A helical minibinder for a tail assembly chaperone

The surface that the starting binder covers on its target, a tail assembly chaperone, is mostly helical, with methionine, leucine and alanine side chains set among charged and polar ones. The binder has 73 residues in three helices.

Target sequence: MDLNNLKPTRAEEGAVMEVLHPDTEEVIEGMTVTLLGQDSSVFKNLKRRKQNAMLTRMSKGKKAVSMDADTLERDALDEVVALTVDWKGFELDGKKLPFNDENARMVYSEYEWLMQQAQEFVANRSNFF

Starting binder sequence: SRRRRERRERRMSRALRAFIAQIEALRAEGRVDRREIYAYFMYFEDYFTRYFASFGPEAKELFLRLLRAVEDA

Here is the predicted structure of the unmutated complex.
Amino acid sequence: MDLNNLKPTRAEEGAVMEVLHPDTEEVIEGMTVTLLGQDSSVFKNLKRRKQNAMLTRMSKGKKAVSMDADTLERDALDEVVALTVDWKGFELDGKKLPFNDENARMVYSEYEWLMQQAQEFVANRSNFF
Amino acid sequence: SRRRRERRERRMSRALRAFIAQIEALRAEGRVDRREIYAYFMYFEDYFTRYFASFGPEAKELFLRLLRAVEDA
């Protein structure tokens, strides 16, 4: 087997996740999210920046502002929003909901089941081969 | 699905409690190695963030307790 055929090239290009209904778990026809993978440069840069920020915070010790549940959610939203690069078939109040970072953050915040699907998709490297 | 998520959360909660206890024991013994603790913490932080929406309030609170323990080490 040529090792070049074993690279998750879709991690950088993006892979399409078919959205599942939160109750029935059936595919919602025409509703998709395009996600970058863990081996993408976007993810690697985000992870490096988070690691550096955490080390800086820890070097400050008792002077650092205490983290709380909202900070943990914000960090997780930052990651999944940064990895979301497109969607199709999203509507709100009967109108097409355009893809952008603000709308992605709102959607993941309000529809935790969708954030969960996106995170699990990203965590599974096989989705990006 | 629900059962896989529940197992993931129970495993995470158990691991978080164990790490907190280890930090506290090392601190009481005067044997803290901050570099090693930070490296191990970053592994937990990476996994916790990646599956954040799958964890309930208990695991999230335990993670915050771990963060405080690491900062105080």

Nothing here is measured in a laboratory: structures and outcomes alike are computed predictions. Each candidate is made from, and compared with, the working design, meaning the best so far. Residues belong to the binder unless marked as the target's.

The first candidate carries R4K, R5K and S54L. In the first helix, R4 grazes target E120 and R5 rests on target Q116, while S54 in the second lightly touches both. When these mutations are introduced, predicted binding declines sharply. No reliable bound arrangement emerges, so the cause cannot be traced.

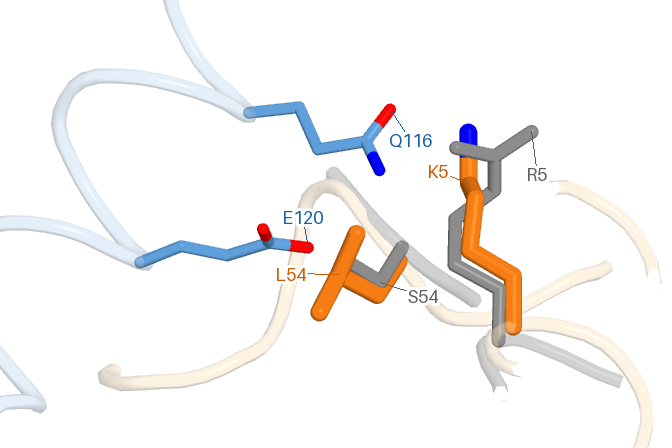
R5K and S54L, overlaid on the earlier pose near target Q116 and E120, with old side chains gray, new ones orange and target residues blue. Each close-up shows one of several predicted models, with close polar atoms joined by dashes; only those that persist from model to model count as bonds in the text.

R8K and R50Y replace two arginines: R8 forms a salt bridge with target E120, and second-helix R50 hydrogen-bonds to target Q38 and touches target A123. If both are applied, binding is expected to go down steeply. The complex becomes uncertain, and either arginine's long, polar reach might be what is missed.

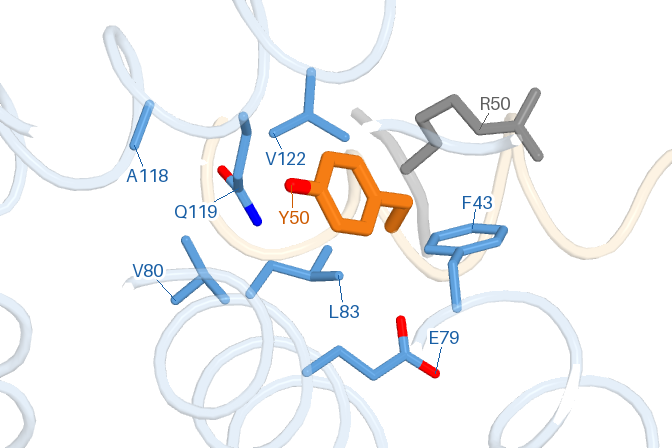
R50Y among target residues including F43, E79 and Q119.

Y51D and A53G alter the second helix, where Y51 lies against target E120 and A123, and A53 against target M115 and Q116. With this pair tried, modelled binding drops heavily, leaving no dependable placement. Aspartate may repel target E120, and glycine may loosen the helix.

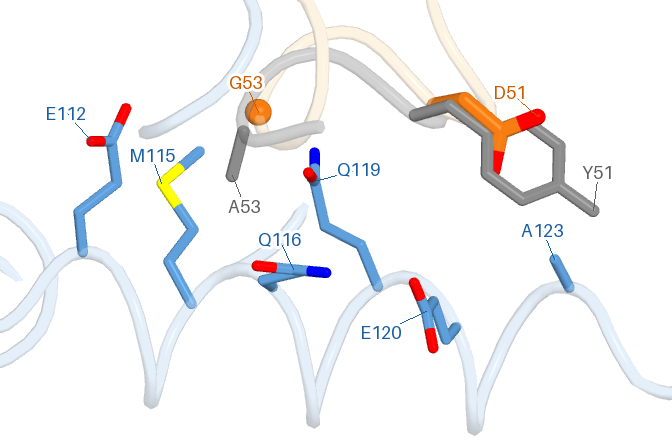
A53G and Y51D, overlaid on the earlier pose near target M115, Q116, E120 and A123.

R50H comes with F52L and L64V. R50 meets target Q38 and A123, F52 covers target L72, E73 and A76, and third-helix L64 touches target D68, A69 and L72. When these enter the working design, predicted binding declines greatly. The binder has no clear position, perhaps because smaller side chains leave this surface underfilled.

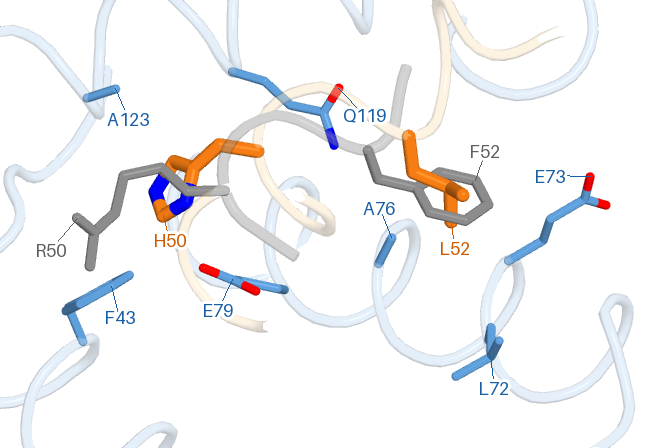
R50H and F52L near target F43, L72, A76 and E79.

F48Y and L67A change a second-helix ring that skims target L72 and a third-helix leucine lying on target M67. If they are applied, predicted binding stays about flat, and neither is kept. Y48 sits more fully on target L72 and A67 still reaches target M67, while T49 loses its hydrogen bond to target K50. Position 67 appears not to need leucine's bulk.

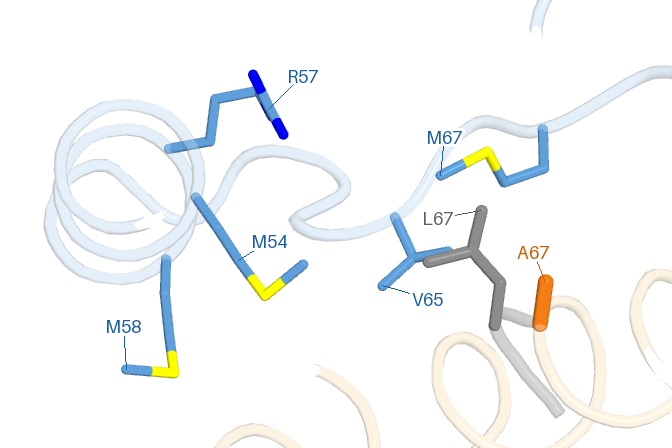
L67A near target M54, V65 and M67.

M42I is paired with F52L. Second-helix M42 contacts target Q51 and M54, and F52 covers target L72, E73 and A76. On trying them, the model shows a large drop in binding and cannot place the binder with confidence. The recurrence of F52L casts suspicion on losing the ring, although that mutation is never isolated.

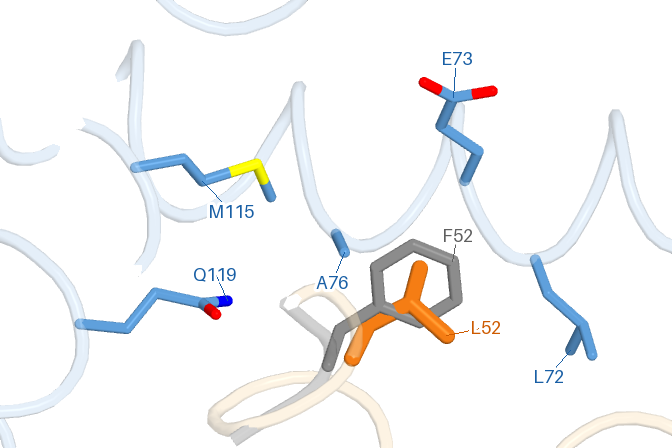
F52L, overlaid on the earlier pose near target L72, E73 and A76.

The next candidate combines R50W, S54M and E71Q. R50 meets target Q38 and A123, S54 brushes target Q116 and E120, and third-helix E71 has no lasting partner. When these are introduced, computed binding declines sharply. Without a trustworthy complex, crowding by the larger residues at 50 and 54 remains a conjecture.

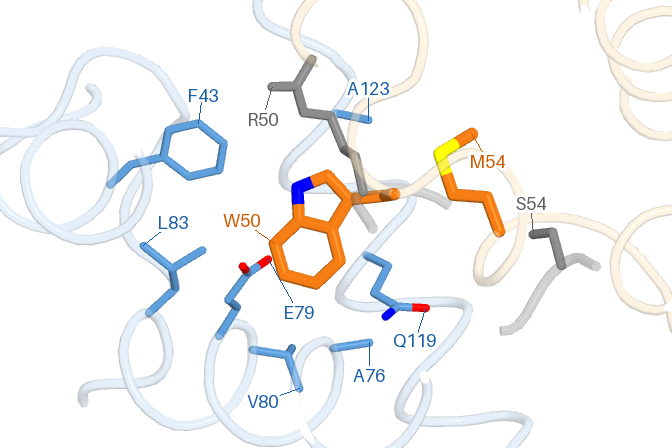
R50W and S54M near target F43, E79, Q119 and A123.

S1T changes the terminal residue, which grazes target E25, and Y51F removes the hydroxyl from the ring on target E120 and A123. If both are applied, binding is predicted to go far down. No convincing complex remains. The hydroxyl may matter, though its contacts do not show why and S1T cannot be excluded.

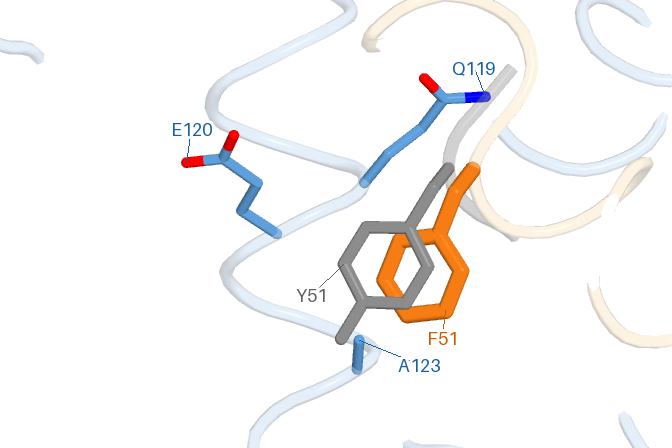
Y51F beside target Q119, E120 and A123.

M42F and E45Y place rings on neighbouring turns of the second helix, where M42 touches target Q51 and M54 and E45 forms a salt bridge with target K50. With these tried, modelled binding rises, and both are carried forward. F42 lies along target K47, K50 and Q51. Y45 spans target K50, M54, M67 and L72 and hydrogen-bonds to target D75, while D46 takes over the salt bridge. Broader packing probably helps, since even lysines offer rings a hydrocarbon stem to lie on.

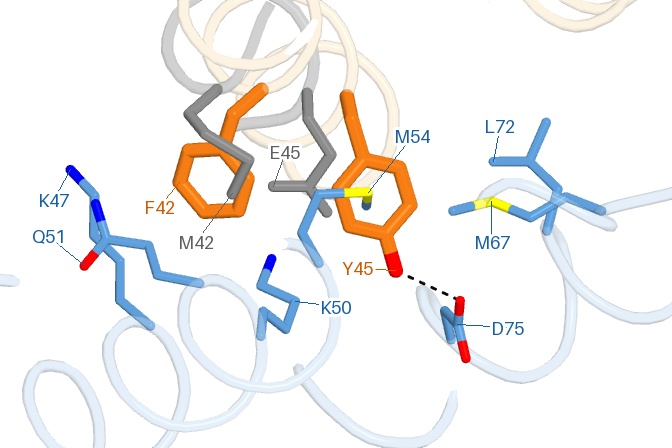
E45Y and M42F among target K47, K50, M54 and D75.

Y38G, T49V and L67A follow. Second-helix Y38 rests on target M58, T49 hydrogen-bonds to target K50 and touches target A76, and L67 meets target M67. When they join the working design, predicted binding improves, and all are retained. V49 fits against target D75, A76 and E79, keeping its backbone hydrogen bond to target Q119. G38 makes little contact, A67 holds its partner, and R34 gains a hydrogen bond to the backbone of target G61. Valine's packing or the room freed at 38 could explain the gain.

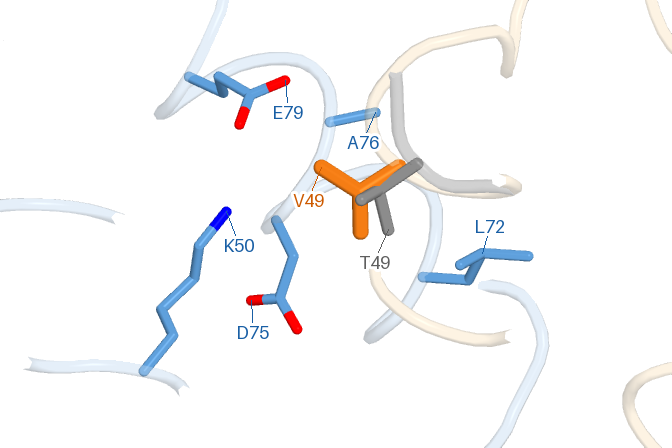
T49V near target K50, D75, A76 and E79.

R5Y, Y51W and E71V involve every helix. R5 touches target Q116, Y51 covers target E120 and A123, and E71 now lies against target loop residues K62 and K63. If these are applied, expected binding goes down. W51 keeps its partners and V71 meets target K62 and V65, but Y5 scarcely reaches the target. Both R8 and S54 lose their bonds to target E120, a plausible source of the decline.

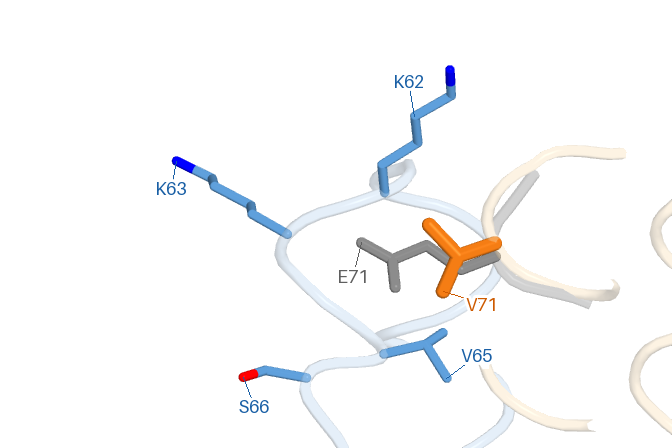
E71V beside target K62, K63, V65 and S66.

R34A, D46E and E71Y replace charged residues. In the second helix, R34 contacts target M58 and G61 and D46 pairs with target K47, while E71 touches target K62 and K63. Once they are tried, binding drops steeply in the model. A34 loses steady contact, E46 keeps the salt bridge, and Y71 lies along the target loop. R50 also loses a salt bridge it had acquired with target E79, so several losses may add up.

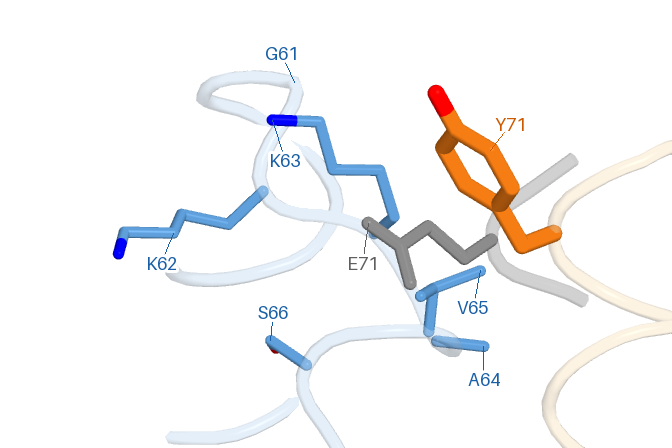
E71Y alongside target residues G61 to S66.

F42W, A67V and E71Q come next. F42 spans target K47, K50, Q51 and M54, A67 meets target M67, and E71 touches target K62 and K63. When these are introduced, predicted binding declines. Q71 gains a hydrogen bond to the backbone of target V65, and V67 keeps its contact. However, W42 loses target K47, Y45 loses target K50, and R50 loses target F43 and E79, suggesting that added bulk shifts the second helix.

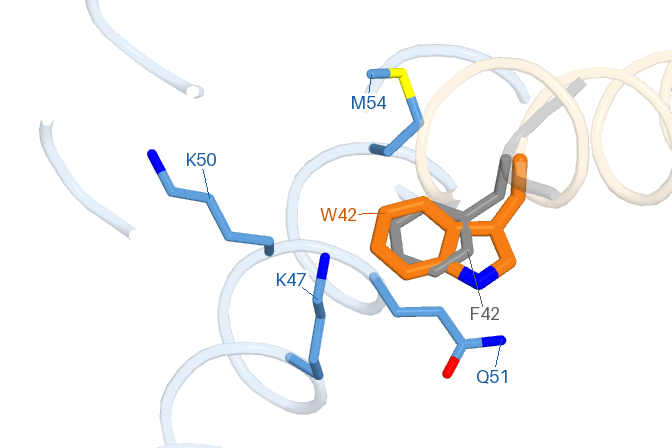
F42W among target K47, K50, Q51 and M54.

F52Y and A67M enlarge the ring on target L72, E73, A76 and M115 and the alanine on target M67. If both are applied, computed binding goes down. Y52 keeps the same neighbours and the new methionine adds target D68, so the local contacts do not explain it. The cost may lie elsewhere, as Y45 again parts from target K50 and R50 from target E79.

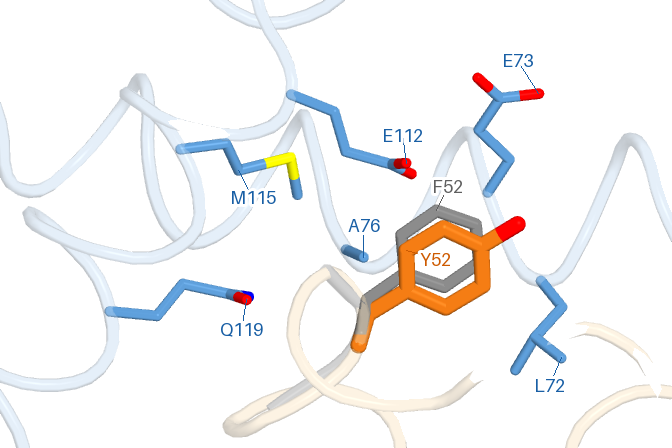
F52Y near target L72, E73, A76 and M115.

F52H changes that same ring, and E71D shortens the acid beside target K62 and K63. With the pair tried, modelled binding rises, making this the working design. H52 retains target L72, E73 and A76 and the backbone bond to target Q119. D71 hydrogen-bonds to the backbone of target A64, V65 and S66, and its own backbone bonds with that of target K63. Aspartate is well suited to accepting bonds from a loop's amide groups, a likely benefit, although H52 may contribute too.

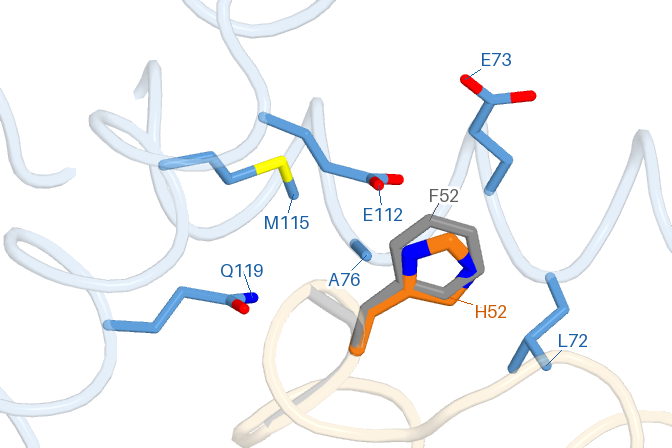
F52H near target L72, E73, A76 and Q119.

R35L and F41Y fall in the second helix, where R35 has no consistent contact and F41 rests on target M54 and V65. When they are introduced, predicted binding holds roughly steady, and neither is adopted. L35 reaches target M58 and S59, and Y41 keeps the ring's partners. Y45 loses target M54 and D71 its backbone bond to target K63, possibly cancelling the gain.

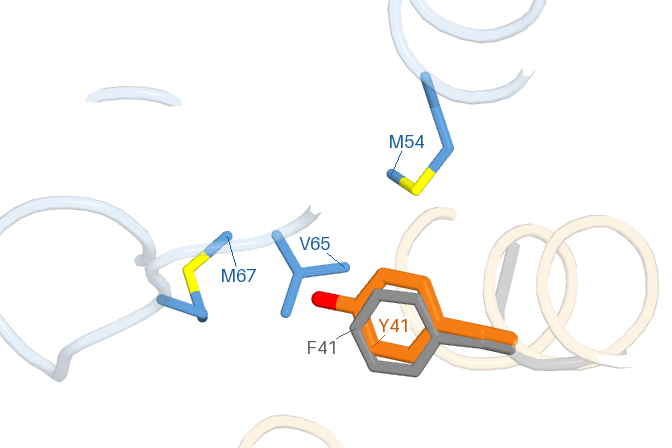
F41Y beside target M54, V65 and M67.

R65E reverses a third-helix charge with no regular target partner, and A73L enlarges the terminal residue that brushes target K62. If these are applied, binding is expected to stay about flat, so the working design stands. Neither gains contacts. R34 loses its hydrogen bonds to the target backbone, which suggests they are dispensable here.

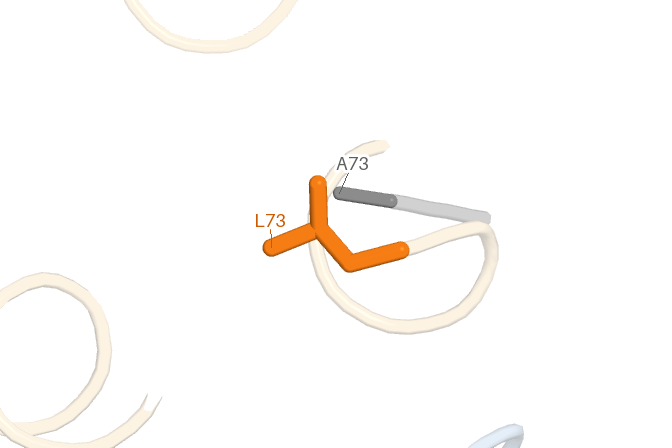
A73L, with no target residue near enough to be drawn.

A39R is combined with A73L. Second-helix A39 only grazes target L55, as A73 does target K62. On trying them, the model finds binding essentially steady, and they are set aside. Both new side chains remain peripheral, which probably accounts for the result.

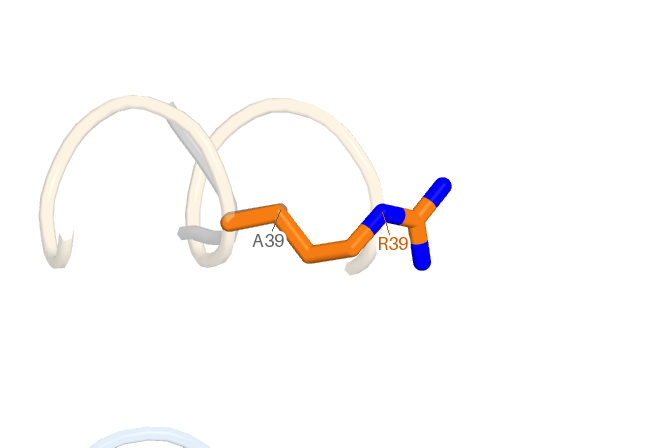
A39R, with no target residue near enough to be drawn.

The best design overall carries Y38G, M42F, E45Y, T49V, F52H, L67A and E71D. It is predicted to bind far better than the start, with a confidently modelled interface.

Final binder sequence: SRRRRERRERRMSRALRAFIAQIEALRAEGRVDRREIGAYFFYFYDYFVRYHASFGPEAKELFLRLARAVDDA

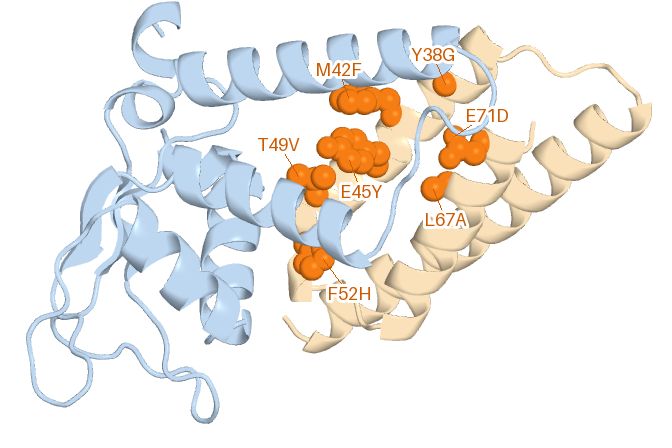
The final complex, with the target pale blue, the binder pale orange and side chains that differ from the start as orange spheres.

The predictions favor an interface carried by the second helix. Aromatic F41, F42 and Y45 surround target M54, with the tyrosine also bonding to target D75. V49, R50, Y51, H52 and A53 cover the area around target Q119, which is held by hydrogen bonds from the binder's backbone. Salt bridges join R8, D46, R50 and K60 to target E120, K47, E79 and E112, respectively. On the third helix, alanine suffices at 67, and a short acid at 71 suits the backbone of the target loop.

The predictions disfavor candidates that replace R50 or Y51, put leucine or tyrosine at 52 or tryptophan at 42, or enlarge S54, while peripheral changes at 39, 65 and 73 offer little. Because every mutation is tested in company, these preferences are inferences from combinations.